# Fitting a minibinder to a DUF1259 protein

A phenylalanine sits on a strand of the target, a DUF1259 domain-containing protein from Bacillales, in a site that also spans a neighboring strand and a helix. A 71-residue minibinder was varied against this surface, with each change made on the best version so far, the working design. All structures and binding outcomes here were computed, and none was checked by experiment.

Target sequence: MNHGVCSVSIKRNLRVAIQGRPSRGVGMEEIMFESLDQNGIALNMAEVAILPEEVPLFTKKLVDQGIIISALHNHWIFTEPNILYIHFQSVEPPLTFAKKTAAALSVLR

Starting binder: SPGDYYDILDRKDASETEIRIFLFVVLNFSPYLSDEAIRTVRRLQRMSFKDVKAAFDKGPIVLPGRPEAAN

Computed backbone of the complex, before any changes:
């Protein structure tokens, strides 16, 4: 049985090098929702490429708005600068989640 | 100097309600979208469900990225 999944991918313009070569693929941001019910509530999920120094304020912004931090990890060990990926989630209307995410994104850059 | 941004809208088996909500979700990130991307999303909002579904059925919709701010 197929279920609708809606996702938007936005790239951060981060200047990252791997083995001395520029990489644009590491700057991915993805926001998605699925399992939308008849009350307008969905499972929302996001992944954001983030610099280590950005983590404290970004996570605080999310948690203060009731969003669950579901993971914080790297994808690549050897990047310059170091880059992490933070995952977060909620069960709420997708537009509510998007507004909260956009507010948190504003502290990056 | 301007950076290259590539934004991808993706959808799998979404209902009309999901698509309509999705387009508003995308516009909530308008500070991060190029003017061309915003115009594309607005155009999709005005399409019938049949037409917007057909557009997504052709594959993910690639949007021009926002140019990097020079400052």
């Amino acid at each position: 049985m197929n279920h609708g999944v809606c996702s938007v991918s936005i790239k951060r313009n981060l200047r990252v090098a791997i083995q001395g070569r520029p990489s644009r693929g590491v700057g991915m941001e993805e926001i998605m929702f699925e399992s939308l019910d008849q009350n307008g509530i969905a499972l929302n999920m996001a992944e954001v490429a983030i610099l280590p120094e950005e983590v404290p304020l970004f996570t605080k912004k999310l948690v203060d708005q009731g969003i669950i931090i579901s993971a914080l990890h790297n994808h690549w060990i050897f990047t310059e600068p170091n880059i992490l990926y933070i995952h977060f989630q909620s069960v709420e209307p997708p537009l509510t989640f998007a507004k909260k995410t956009a507010a948190a994104l504003s502290v990056l850059r | 100097s301007p950076g290259d941004y590539y934004d991808i809208l993706d959808r799998k088996d979404a209902s009309e309600t999901e698509i309509r909500i999705f387009l508003f979700v995308v516009l909530n990130f308008s500070p991060y979208l190029s003017d061309e991307a915003i115009r594309t999303v607005r155009r999709l909002q005005r399409m019938s469900f049949k037409d917007v579904k057909a557009a997504f059925d052709k594959g993910p919709i690639v949007l021009p990225g926002r140019p990097e701010a020079a400052n």

That phenylalanine, target F33, initially lay against I21 and F22 of the binder's first helix. Farther along the helix, binder F29 and Y32 reached target I10 and L105.

## The binder's strand and helix

The first variant carried K12->V, at a binder strand position with no consistent target contact. Computed binding stayed level, and lysine was retained. The valine only grazed target V5, probably too lightly to matter.

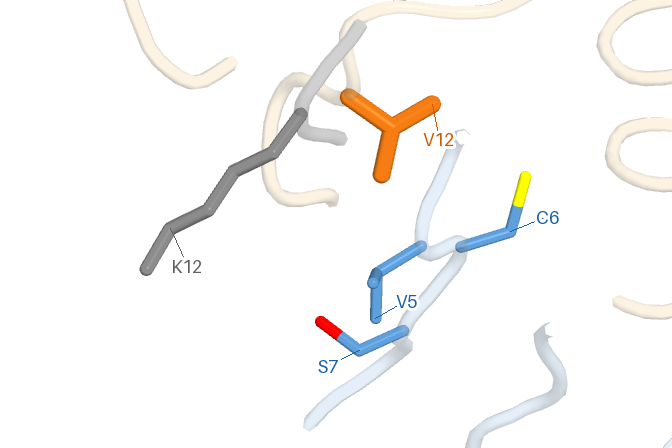
Binder K12->V near target V5, C6 and S7, with the old side chain gray, the new one orange and target residues blue. Only one of the repeated predictions is pictured each time, with dashes for its possible hydrogen bonds; the discussion ignores those that don't recur across predictions.

N28->E changed a helix asparagine that lay against target A98 and K99 and hydrogen-bonded to the A98 backbone. The predicted gain was large, and this became the working design. Glutamate reached target L95 as well and formed a salt bridge with K99, while the binder's strand picked up contacts with target S9 and I10. Charge pairing may have helped seat the whole binder.

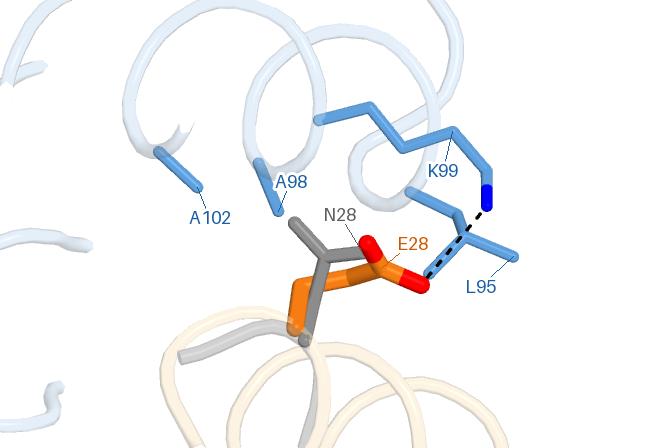
Binder N28->E beside target L95, A98, K99 and A102.

D7->V replaced a strand aspartate whose backbone hydrogen-bonded to that of target S9. It ranked higher and was carried forward. Valine settled against target I10, binder I8 took over the S9 bond, and binder Y5 engaged target N13, although binder Y6 and Y32 lost contacts. Valine's liking for strands and nonpolar neighbors plausibly favored this shifted pairing.

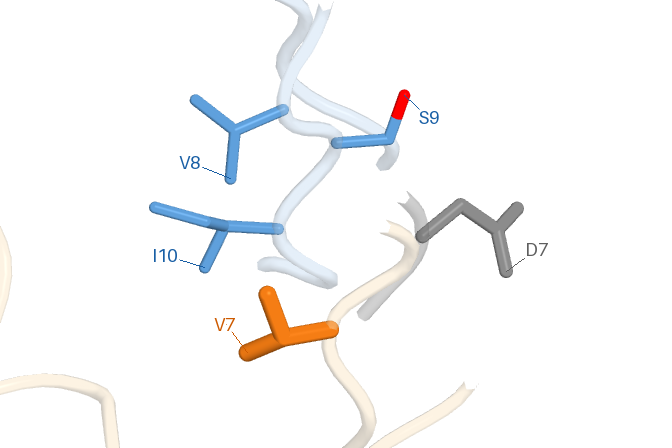
Binder D7->V near target V8, S9 and I10, with the old binder laid onto the new pose.

D10->K reversed the charge of a residue paired through its backbone with target S7. The ranking hardly moved, so aspartate stayed. Lysine made the same bond, suggesting that the backbone mattered more here than the charge.

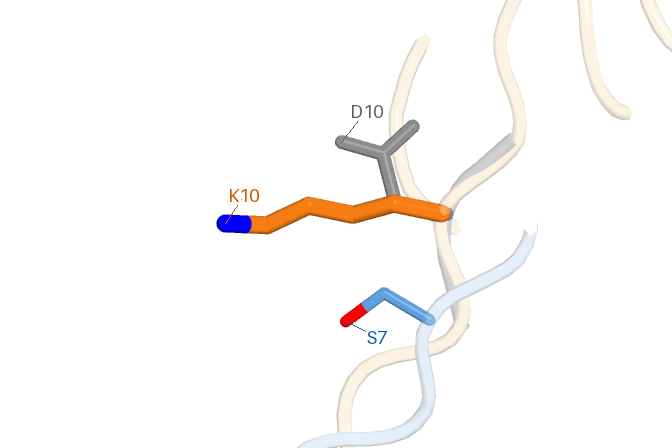
Binder D10->K opposite target S7.

## Along the helix face

V26->L enlarged a helix side chain resting on target V8. Computed binding went down sharply, and the change was dropped. Leucine still touched V8, but binder Y5 lost its hold on target N13. The extra bulk may have crowded the interface enough to disturb it some distance away.

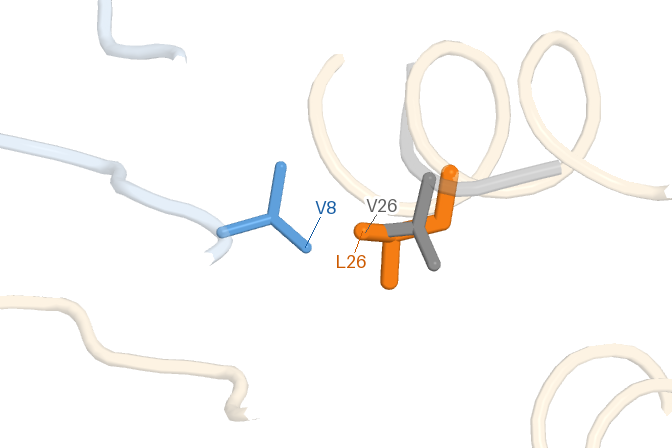
Binder V26->L against target V8.

E18->D shortened a helix glutamate that contacted target N2, G4, F33 and L36 and hydrogen-bonded to the G4 backbone. This variant ranked lower and was set aside. Aspartate merely brushed target C6, F33 and L36, the strand pairing slipped, and binder Y5 left target N13. The same charge on a shorter arm apparently lacked the necessary reach.

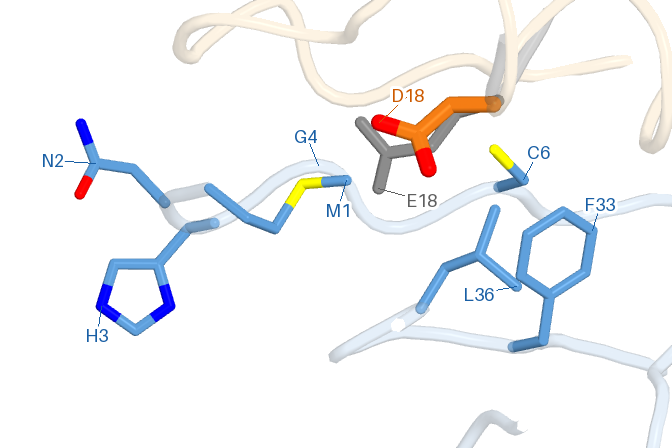
Binder E18->D among target N2, G4, C6, F33 and L36.

## The loops near the binder's ends

D4->W put a large aromatic ring where a loop aspartate had skimmed target K11 and R24. Predicted binding was much the same, and the working design kept D4. Tryptophan lay against target I10 and R12, and binder Y5 met target K11, but the added contact brought no evident benefit.

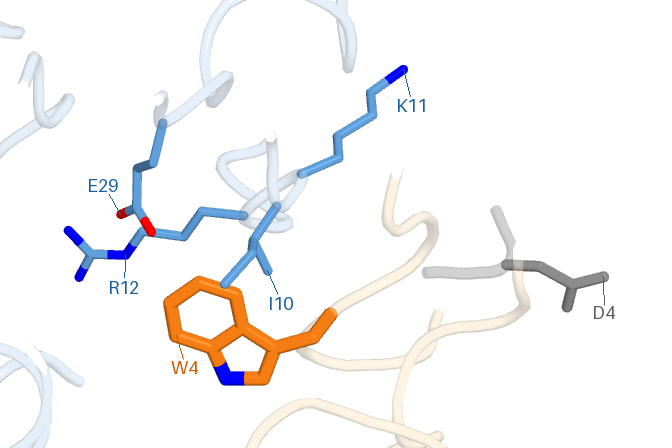
Binder D4->W near target I10, K11, R12 and E29, with the old binder superimposed on the new pose.

E68->R swapped out a loop glutamate that hydrogen-bonded to target N13 and formed a salt bridge with target R15. The variant was predicted to bind more tightly and became the working design. Arginine paired with target E29 and leaned on target R109, while binder Y32 gained a hydrogen bond to the target's S106 backbone. Together these seem to have outweighed both the lost partners and the nearby positive charge of target R12.

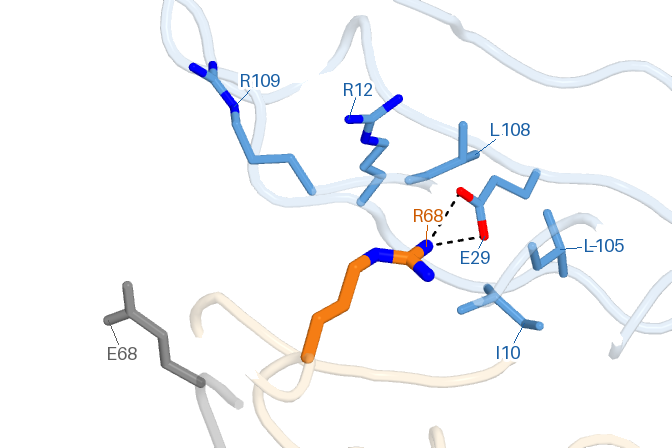
Binder E68->R near target R12, E29 and R109, with the old binder overlaid on the new pose.

## Aromatic positions on helix and strand

F22->L removed a helix ring that covered target C6, S7, V8 and F33. The variant ranked about level and was not adopted. Leucine held only C6 and F33, and binder F29, Y32 and R68 shed contacts too. A smaller nonpolar group was apparently enough for this patch.

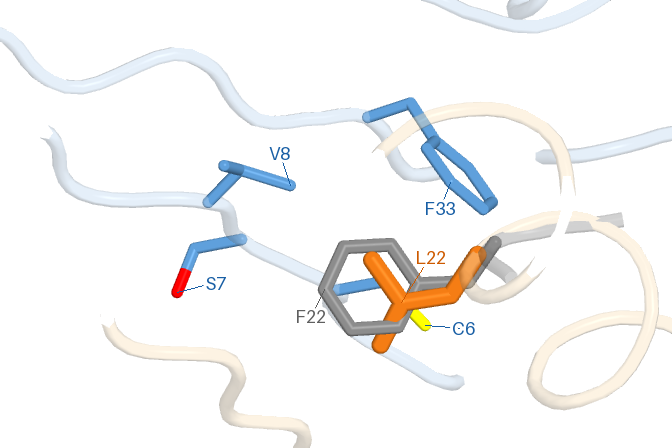
Binder F22->L facing target C6, S7, V8 and F33.

Y6->Q altered a strand tyrosine that lay along target K11 and shared a backbone hydrogen bond with it. The result was a predicted loss, so tyrosine remained. Glutamine preserved the bond without the side-chain packing, while binder Y32 lost its bond to target S106 and binder R68 parted from target R109. Which of these losses mattered was unclear.

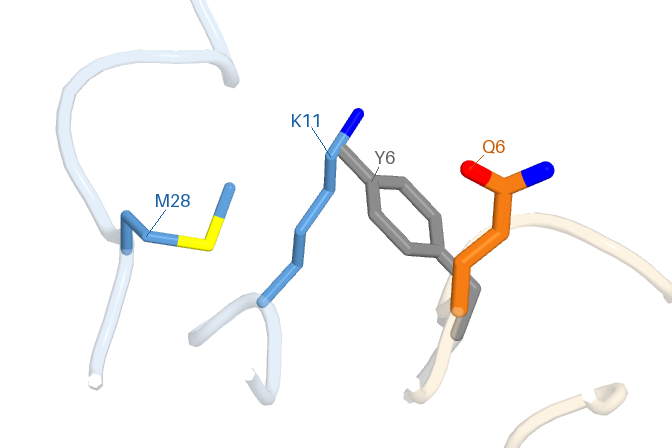
Binder Y6->Q beside target K11 and M28.

F29->E introduced a charge in place of a helix ring nestled among target V8, I10, I31, A98, T101, A102 and L105. It ranked far lower and was discarded. Glutamate touched only I10 and I31. Binder Y32 also came away from target L105 and S106, and binder R68 lost its salt bridge. Underfilling a nonpolar pocket while placing an acid in it was the likely cost, which new contacts from binder F24 and N71 did not offset.

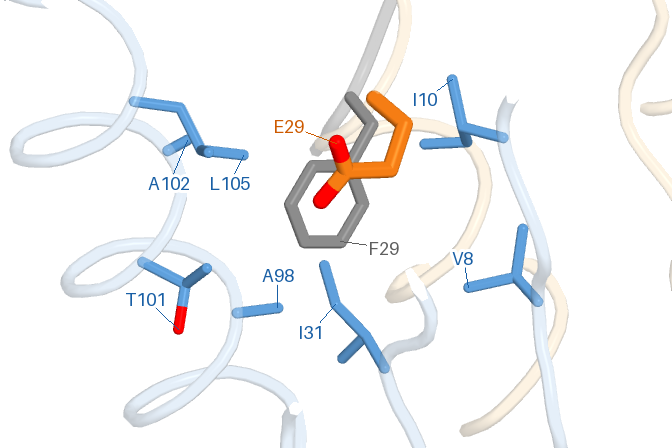
Binder F29->E amid target V8, I10, I31, A98, T101, A102 and L105.

## The paired strands

Y6->D put an acid in place of the tyrosine that packed and paired with target K11. Computed binding was essentially unchanged, and Y6 again stayed. Aspartate made only glancing contact with target S9, I10 and K11, while the backbone of binder G3 bonded to K11. That bond or attraction to the lysine may have compensated, but the contacts did not clearly explain why aspartate fared better than glutamine.

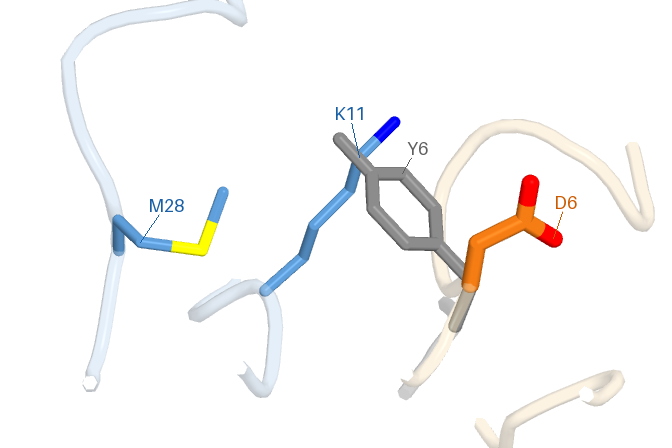
Binder Y6->D next to target K11 and M28.

L9->F enlarged a strand leucine that sat against target V8. It underperformed in silico and was left behind. Phenylalanine still met V8, but binder V7 lost contact with target I10, perhaps because the ring nudged the strand out of place.

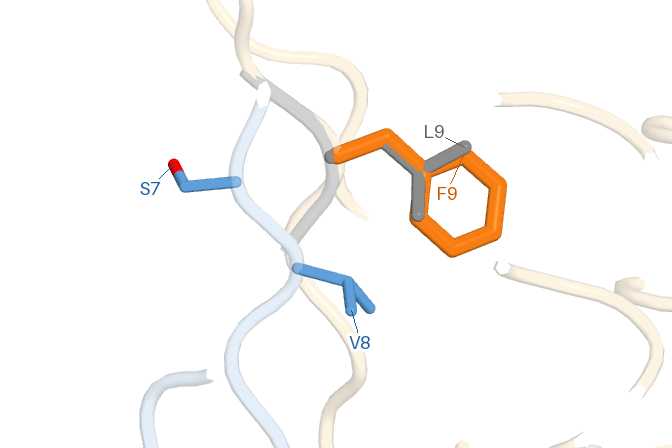
Binder L9->F alongside target S7 and V8.

R11->W exchanged a strand arginine resting on target C6 for a bulky, uncharged residue. There was no clear predicted gain or loss, and arginine was kept. Tryptophan touched the same cysteine, so either side chain could probably supply that contact.

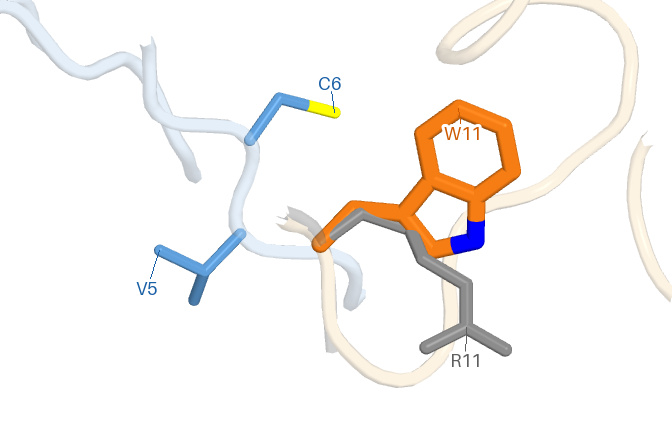
Binder R11->W near target V5 and C6.

I8->V trimmed a residue whose backbone paired with target S9. The ranking held steady, leaving isoleucine in place. Valine maintained the pairing, as might be expected of another branched, strand-friendly residue.

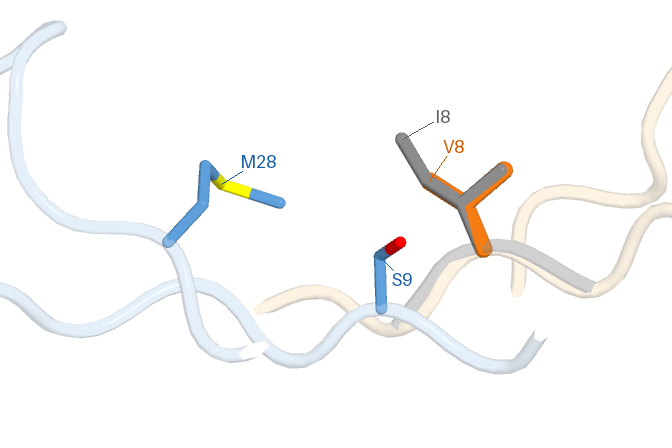
Binder I8->V by target S9 and M28.

## The helix's acidic positions

E18->Y placed a ring where glutamate had bonded to the target's G4 backbone and touched N2, F33 and L36. The variant was predicted to bind more weakly and was not kept. Tyrosine hydrogen-bonded to the backbones of target N2, S35 and L36, but the G4 bond disappeared and binder V26 lifted off target V8. Taken with the aspartate result, this suggested that glutamate's particular length and shape suited the spot.

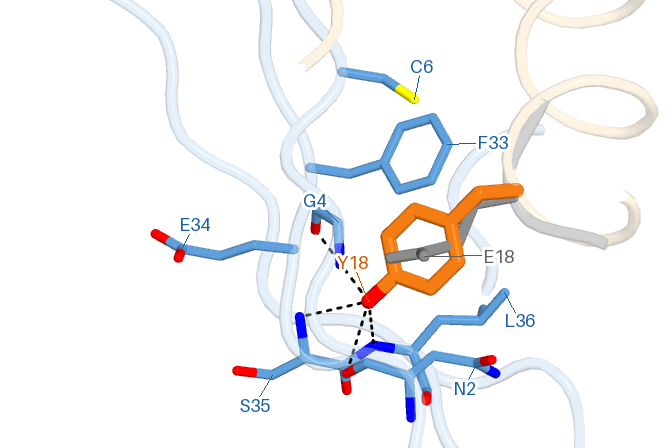
Binder E18->Y among target N2, G4, F33, S35 and L36.

E28->D shortened the glutamate that, in the working design, lay against target L95, A98 and K99. Computed binding barely shifted, and glutamate stayed. Aspartate formed a salt bridge with K99 and gave up L95, which binder F24 now touched. With both acids ahead of the original asparagine, charge probably mattered more than length.

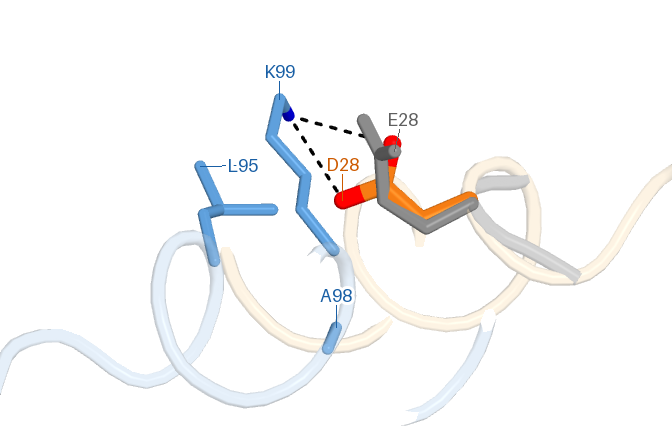
Binder E28->D beside target L95, A98 and K99.

## The whole interface

The best design overall combined N28->E + D7->V + E68->R. It ranked far higher than the start, and its interface was predicted with confidence.

Final binder: SPGDYYVILDRKDASETEIRIFLFVVLEFSPYLSDEAIRTVRRLQRMSFKDVKAAFDKGPIVLPGRPRAAN

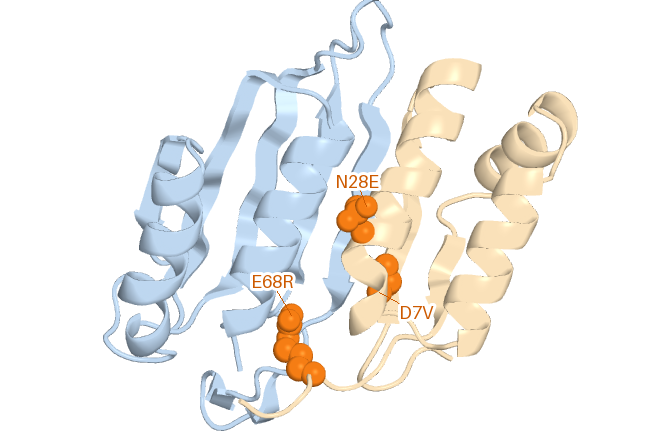
The final complex, with the target pale blue, the binder pale orange and side chains that differ from the start as orange spheres.

The predictions favored a binder that paired a strand with target V5 through K11 and laid a nonpolar helix face beside it. On that helix, they favored a large hydrophobic residue like F29 in the pocket and a compact one like V26, while position 22 accepted phenylalanine or leucine. On the binder's strand, V7 and L9 suited target I10 and V8, whereas positions 8, 10, 11 and 12 tolerated the substitutions tried.

Around this core, the models preferred an acid at binder position 28 near target K99, arginine at 68 near target E29, and glutamate at 18 reaching target G4. They argued against an acid at binder position 29, extra bulk at 26 or 9, glutamine at 6, and a shorter or aromatic side chain at 18.